# Editing a minibinder against a cytidylyltransferase domain

The target was a cytidylyltransferase domain-containing protein from *Crocosphaera watsonii*, possibly represented by only one domain. Its site comprised a largely hydrophobic strand and the neighboring strands, helices and loops.

Target sequence: MLLLIKKGLAMTTIAIIPARGGSKGVPRKNIRLLAGKPLIAHSIEDAQESTSVDQVYVSTDDTEIASISAEYGAKIIQRPADLANP

Starting binder, 94 residues: SPPPRRIRATITLEQERDANGNPYLFIEVEERKEDEEGEPEIDPIPVPLDGSPLQIIIIFQNPGAIVEVDFDGQGEFTEISIEDNIARIDFVPQ

Predicted complex (target, then binder):
């Protein structure tokens, strides 16, 4: 089993950070500052420091969260058939 | 005393096809604050599939989150592991 998996060795590793703008808990928690950076920026940078992660994505329905995430180098996941989130 | 709030997350994995017939992995994440009222929040995450083996790491932003994985998929998921706020999922396409 493991030897057959090695034949398909080109494994892609992606990191996904779920980040909604409309959370009911802490208002705007993903962009609140922690140690001078938005909370989501810490998560993005931690994922980017991992040498095993090929791409870091943020999944969000909020344009401000998306803009901040892109500033810190994350890509934004869009739904395949729909750019709007319900 | 104000302990940190905990998040309960359920990750549901399902292989789907988009409107053009291309396969993707549909990941639903339900997050609920332990002491909050109301409906669970769902964060659907479509990941396109190209036939290569894929490792997916889901990073929740609340340290100390409680993560439960509810696997209801039809694909070949060979490993699911959870450590702190990180869920790691290995997917091998059929």
């Amino acid at each position: 089993m493991l030897l057959l998996i090695k034949k398909g060795l080109a494994m892609t590793t992606i990191a996904i950070i779920p980040a909604r703008g409309g959370s009911k808990g802490v208002p705007r928690k993903n962009i609140r500052l922690l140690a001078g950076k938005p909370l989501i920026a810490h998560s993005i940078e931690d994922a980017q420091e991992s040498t095993s992660v090929d791409q870091v994505y943020v999944s969000t329905d909020d344009t401000e969260i998306a803009s901040i995430s892109a500033e810190y180098g994350a890509k934004i996941i869009q739904r395949p058939a729909d750019l709007a989130n319900p | 005393s104000p302990p940190p709030r905990r998040i309960r997350a359920t990750i549901t994995l399902e292989q789907e096809r988009d409107a053009n017939g291309n396969p993707y992995l549909f990941i639903e994440v339900e997050e609920r604050k332990e002491d909050e009222e109301g409906e669970p929040e769902i964060d659907p995450i479509p990941v396109p599939l190209d036939g290569s083996p894929l490792q997916i790491i889901i990073i929740f932003q609340n340290p100390g989150a409680i993560v439960e994985v509810d696997f209801d998929g039809q694909g070949e998921f060979t490993e699911i592991s959870i450590e702190d706020n990180i869920a790691r999922i290995d997917f091998v396409p059929q």

The binder's fourth strand paired with target Thr12, Ile14 and Ile16 through backbone hydrogen bonds, while its third strand lay against target Arg20, Ile77 and Arg79. All structures and outcomes here were computed, and none was confirmed by experiment. Every edit refers to the binder.

## Mutant 1

Lys33Val, Glu41Thr, Ile56Thr and Gln61Ile came first. Lys33 had grazed target Gly25, Glu41 formed a salt bridge with target Arg20, Ile56 rested on target Ile14, and Gln61 hydrogen-bonded to target Asn30.

The edits were predicted to destabilize the complex greatly. No reliable binding arrangement emerged, so contacts could not identify the cause.

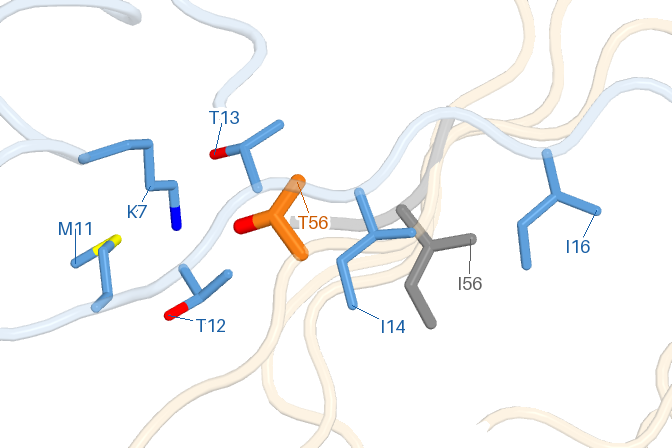
Binder Ile56Thr (old side chain gray, new orange) is shown with target Met11, Thr12, Ile14 and Ile16 (blue). Dashes in these pictures mark polar contacts in a single prediction; only those that persist from model to model count as bonds in the text.

## Mutant 2

Glu79Val and Ile86Arg changed two residues that lacked consistent target contacts.

The modelled interaction got stronger, and this mutant became the current lead. Val79 made no steady contact, while Arg86 brushed target Asp46 and Ala47. Attraction to the aspartate may have helped, although binder Glu41 lost its salt bridge.

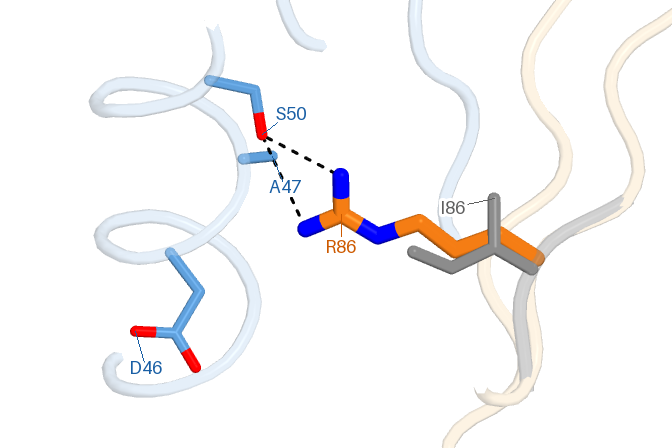
Binder Ile86Arg is shown with target Asp46, Ala47 and Ser50.

## Mutant 3

Arg86Asn removed the positive charge near target Asp46, and Phe91Leu altered a residue with no steady partner.

Predicted binding weakened. Neither new residue engaged the target. Binder Glu41 regained its salt bridge, perhaps too little to offset losing the arginine.

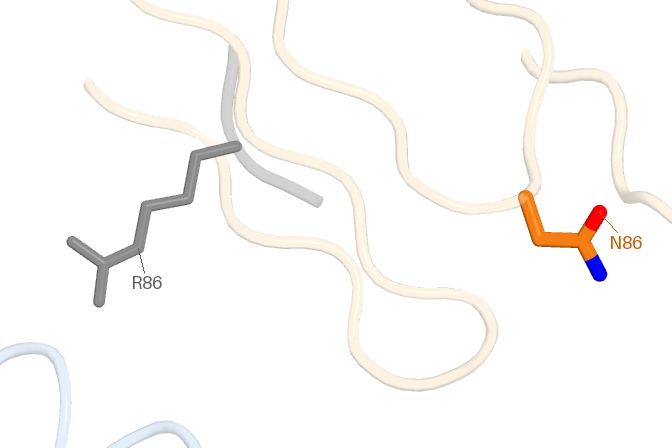
Binder Arg86Asn is shown with the old binder laid onto the new pose and no target residue nearby.

## Mutant 4

Glu41Trp and Gln61Asn were combined. Glu41 had hydrogen-bonded to the backbone of target Lys24, and Gln61 touched target Ile17 and Asn30.

The modelled interaction was essentially unchanged, so the current lead stayed. Trp41 lay against target Arg20, while Asn61 bonded to target Lys29 and Asn30 and met Leu39. New contacts apparently balanced lost ones.

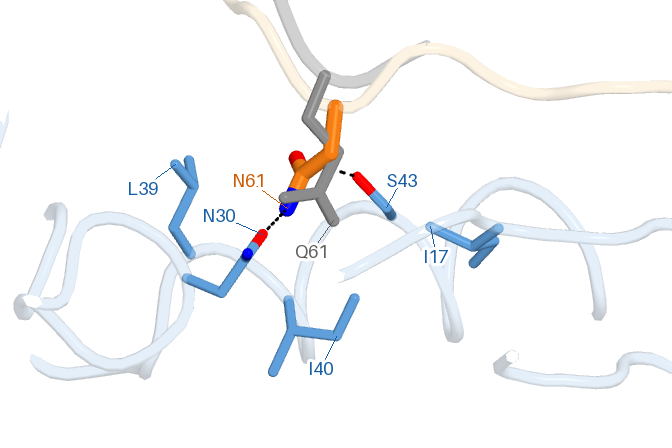
Binder Gln61Asn is shown with target Ile17, Asn30 and Leu39.

## Mutant 5

Gln61Asn, beside target Asn30, was next paired with Phe26Ile, at a position without a steady contact.

Predicted stability stayed about level. Ile26 reached target Leu83, and Asn61 hydrogen-bonded to target Lys29, Asn30 and Ser43. The loss of bonds to target Lys24 may have cancelled these gains.

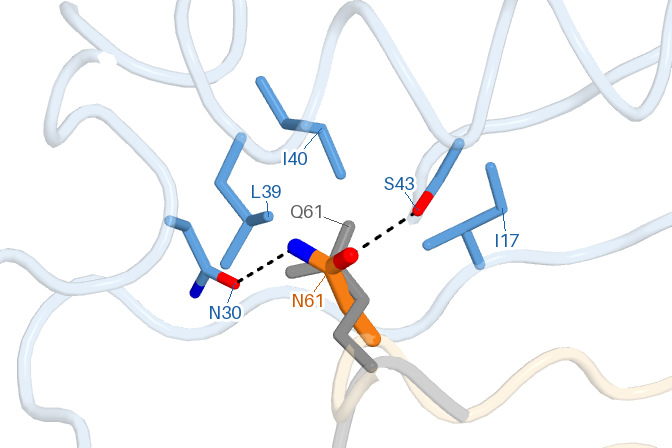
Binder Gln61Asn appears among target Asn30, Leu39, Ile40 and Ser43.

## Mutant 6

Pro53Gly removed a ring resting on target Met11, and Gln61Arg replaced the amide bonded to target Asn30.

The pair was predicted to destabilize the complex. Gly53 only skimmed the target, and Arg61 touched target Asn30 without hydrogen bonding. Glycine's flexibility or the missing bond could have been responsible.

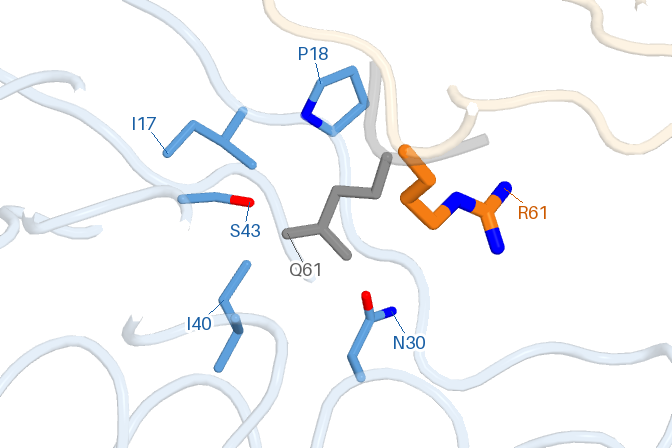
Binder Gln61Arg is shown with target Ile17, Pro18 and Asn30.

## Mutant 7

This mutant carried Ala19Tyr, Pro46His, Ile57Gly and Ile59Phe. Ala19 had grazed target Asp82, and Pro46 touched target Ile77, Arg79 and Leu83. Ile57 covered target Thr13 and Ala15, while Ile59 met target Ile17.

The modelled interaction got much weaker. Gly57 kept its backbone bonds but lost its packing, although Phe59 reached target Ala15 and Ala47. Glycine favors strands poorly, making it a plausible culprit among the four.

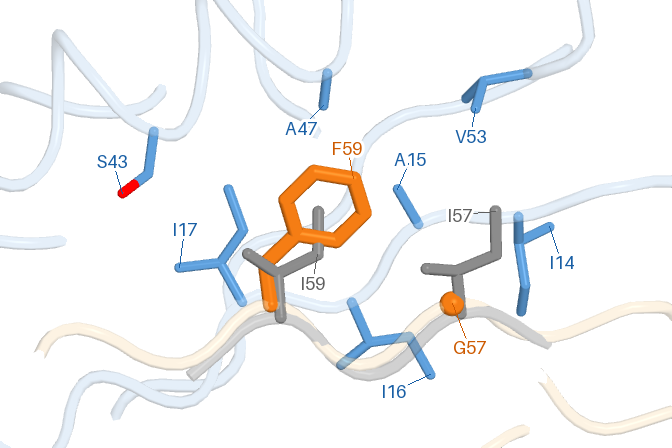
Binder Ile59Phe and Ile57Gly appear with target Ile14 through Ile17 and Ala47.

## Mutant 8

Gln61Asn again shortened the side chain near target Ile17 and Asn30, while Val79Glu reversed an earlier edit away from the interface.

Little changed in predicted binding. Asn61 bonded to target Asn30 and Ser43, and Glu79 found no steady partner. This suggested that the gain in mutant 2 owed more to binder Arg86 than to Val79.

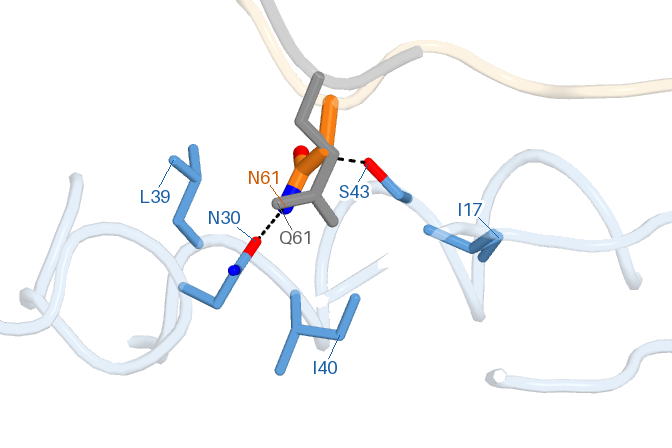
Binder Gln61Asn is drawn beside target Asn30, Ile40 and Ser43.

## Mutant 9

Ile59Ala trimmed the side chain against target Ile17, and Arg86Phe removed the charge near target Asp46.

Together they were predicted to destabilize the complex. Ala59 retained backbone pairing but no longer reached target Ile17, and Phe86 merely brushed target Asp46. Lost packing and lost attraction were both plausible costs.

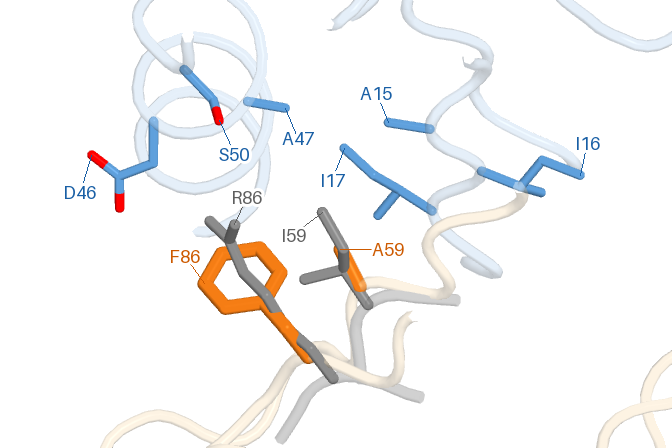
Binder Ile59Ala and Arg86Phe appear with target Ile16, Ile17 and Asp46.

## Mutant 10

Glu41Lys, Pro44Leu, Ile57Glu and Ile59Val spanned both contacting strands. Glu41 had bonded to target Lys24, Pro44 grazed target Ser59 and Arg79, and the isoleucines paired with the target strand.

Predicted stability fell sharply. The binder adopted a different pose, with Glu57 and Val59 pairing with target Leu4 and Leu2. A charge facing target Ala15 may have disfavored the original arrangement.

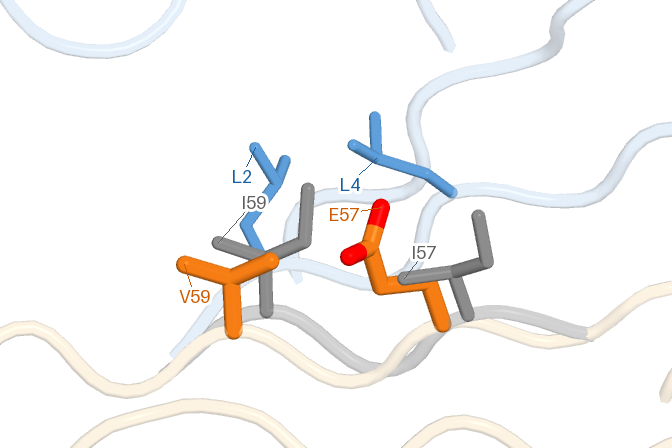
Binder Ile57Glu and Ile59Val appear with target Leu2 and Leu4, with the old binder laid onto the new pose.

## Mutant 11

Gln55Gly, Ile58Val, Ile59Leu and Asp90Gly were made together. Gln55 had hydrogen-bonded to target Thr13 and, like binder Asp90, touched target Met11. The isoleucines met target Pro18 and Ile17.

The modelled interaction became far weaker, and the binder could not be placed reliably. Two new glycines might have loosened its sheet, but no contacts were available to support this.

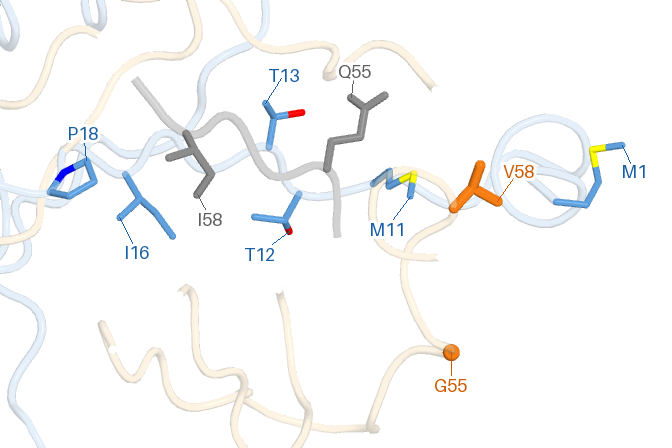
Binder Gln55Gly and Ile58Val, laid onto the earlier pose, appear with target Met11, Thr13, Ile16 and Pro18.

## Mutant 12

The edits were Asp43Asn, Gln55Glu, Asp72Lys and Asp90Gln. Asp43 had rested on target Pro18 and Arg20, Gln55 on target Met11 and Thr13, and Asp90 on target Met11. Asp72 had no steady partner.

The set was predicted to stabilize the complex and became the current lead. Asn43 hydrogen-bonded to the backbone of target Arg20, while Glu55 and Gln90 preserved existing contacts. Binder Leu54 and Ile56 gained packing on target Ile14 and Ile16, respectively. Unlike aspartate, asparagine can donate a side-chain hydrogen bond, which may have helped, but no edit was isolated.

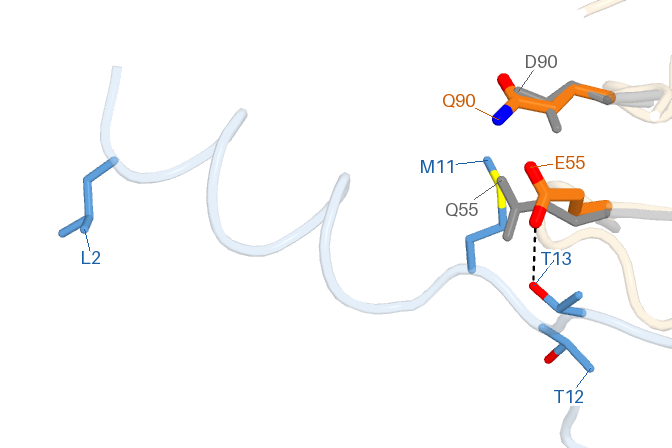
Binder Gln55Glu and Asp90Gln appear with target Met11, Thr12 and Thr13.

## Mutant 13

Glu41Val, Asn43Trp, Pro44Phe and Arg86Lys followed. In the current lead, Glu41 and Asn43 contacted target Arg20, Pro44 lay on target Arg79 and Leu83, and Arg86 formed a salt bridge with target Asp46.

The modelled interaction got weaker. Trp43 packed without the hydrogen bond, Phe44 made only glancing contact, and Lys86 lost the bridge. Positive charge alone apparently did not secure that contact.

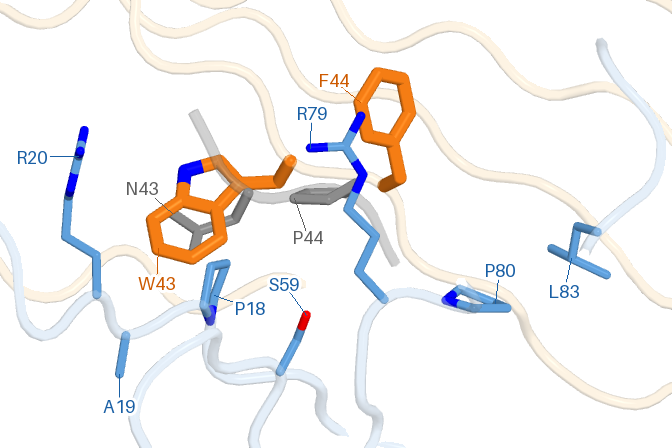
Binder Asn43Trp and Pro44Phe appear with target Pro18, Arg20, Ser59 and Arg79.

## Mutant 14

Val29Tyr enlarged a residue grazing target Pro18, and Ile56Val shortened one lying on target Ile14 and Ile16.

The complex was predicted to be less stable. Tyr29 settled against target Pro18 and Val56 kept both partners, but binder Asn43 lost its contacts. The tyrosine may have crowded it away.

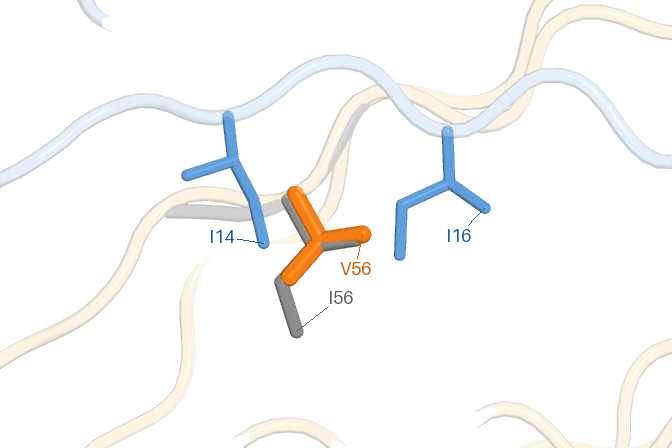
Binder Ile56Val is shown with target Ile14 and Ile16.

## Mutant 15

This mutant combined Glu39Trp, Glu41Tyr, Glu55His and Arg86Ile. Glu39 had no steady contact, Glu41 touched target Arg20, Glu55 bonded to target Thr13, and Arg86 paired with target Asp46.

Modelled binding weakened, and the pose shifted. Trp39 reached target Arg20, but the hydrogen bond to target Thr13 and the bridge to target Asp46 disappeared. These polar losses probably contributed.

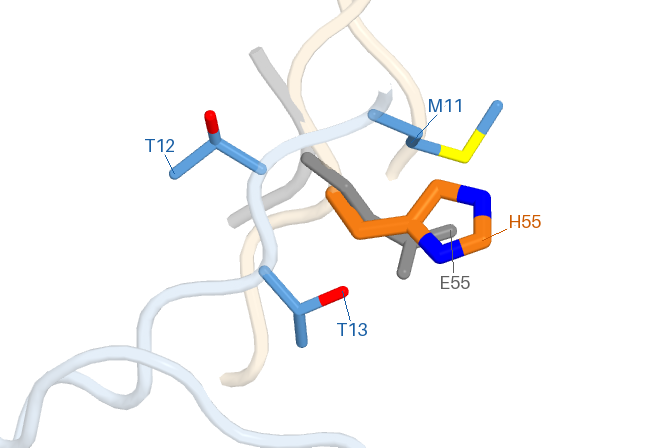
Binder Glu55His is shown with target Met11, Thr12 and Thr13.

## Mutant 16

Glu28Val, Pro46Ile, Leu54Ile and Ile59Val all introduced branched residues. Glu28 had lacked a partner, Pro46 skimmed target Ile77 and Gln78, Leu54 touched target Thr12 and Ile14, and Ile59 met target Ile17.

Predicted stability held roughly steady, and the current lead was retained. Ile46 reached target Pro80 and Leu83, Ile54 kept target Ile14, and Val59 kept target Ile17. The conservative replacements seemed to preserve enough packing.

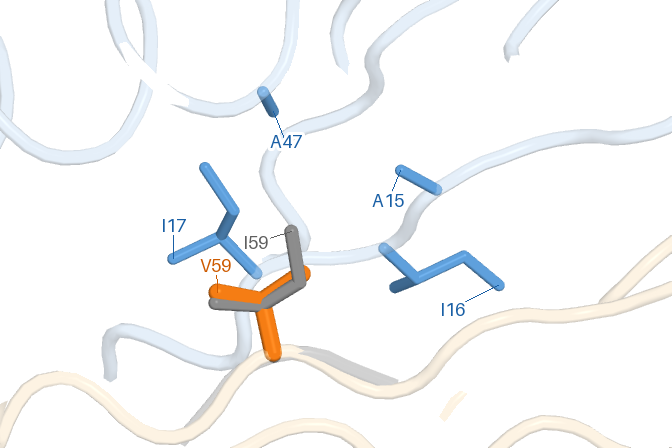
Binder Ile59Val is shown with target Ala15, Ile16, Ile17 and Ala47.

## Mutant 17

Glu41Met changed a neighbor of target Arg20, and Ile58Pro replaced a side chain against target Ile16 and Pro18.

These edits were predicted to destabilize the complex. In a shifted pose, Met41 lay along target Pro18 through Arg20, but Pro58 scarcely reached target Ile16. Proline lacks a backbone amide hydrogen and probably distorted the pairing strand.

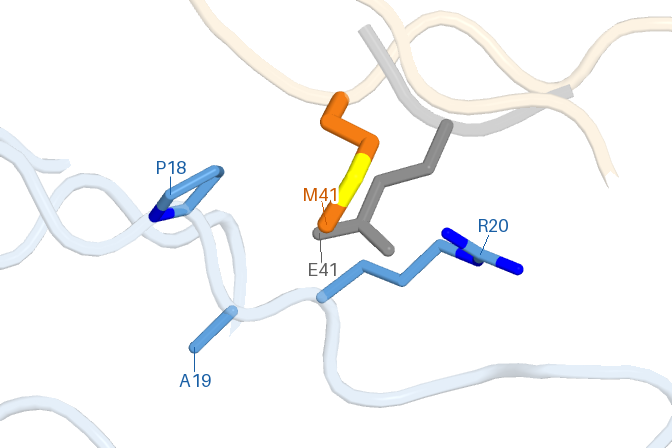
Binder Glu41Met appears with target Pro18, Ala19 and Arg20, with the old binder laid onto the new pose.

## Mutant 18

Leu54Glu, Ile56Tyr, Ile58Val and Arg88Lys were combined. The three hydrophobic residues had together covered target Thr12, Ile14, Ile16 and Pro18, while binder Arg88 grazed target Ser52.

The modelled interaction got weaker. Glu54 and Tyr56 made only marginal contact, and Val58 lost target Ile16. A charge and a bulky ring probably suited this aliphatic surface poorly.

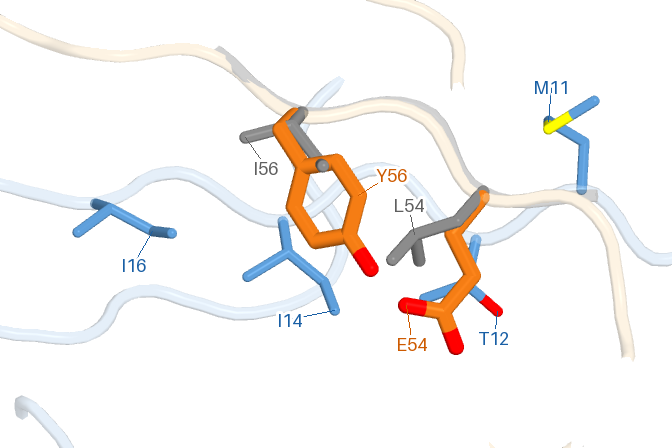
Binder Leu54Glu and Ile56Tyr appear with target Met11, Thr12, Ile14 and Ile16.

## The resulting design

Mutant 12 was the best design overall, with a confidently modelled interface and stronger predicted binding than the start. It carried Glu79Val and Ile86Arg from mutant 2, plus Asp43Asn, Gln55Glu, Asp72Lys and Asp90Gln.

Final sequence: SPPPRRIRATITLEQERDANGNPYLFIEVEERKEDEEGEPEINPIPVPLDGSPLEIIIIFQNPGAIVEVDFKGQGEFTVISIEDNRARIQFVPQ

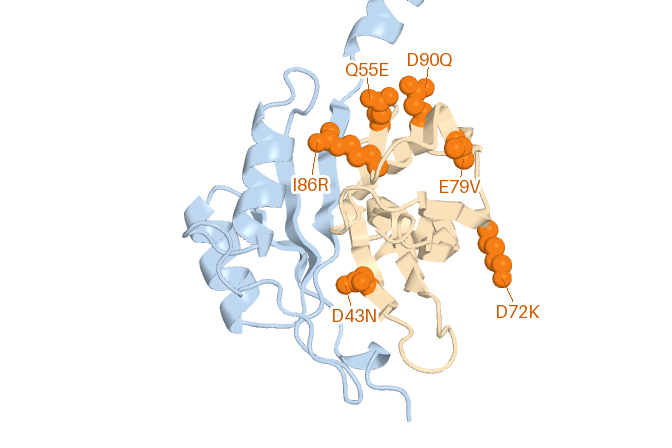
The final complex is shown with the target pale blue, the binder pale orange and side chains that differ from the start as orange spheres.

## What this target wants from a binder

The predictions favored a binder strand paired with target Thr12, Ile14 and Ile16 and lined with aliphatic side chains: binder Leu54, Ile56, Ile57, Ile58 and Ile59. Isoleucine at 54 and valine at 59 were tolerated together. On the adjacent binder strand, Pro44 and Ile45 extended the packing.

Around this core, the predictions favored polar partners: binder Asn43 for the backbone of target Arg20, glutamate or glutamine at 55 for target Thr13, glutamine or asparagine at 61 for target Asn30, and arginine at 86 for target Asp46.

Because edits always came in groups, these preferences remain inferences. The predictions argued against glycine or proline in the pairing strand, charge at binder positions 54 and 57, and replacement of binder Ile56, Ile58 or Arg86.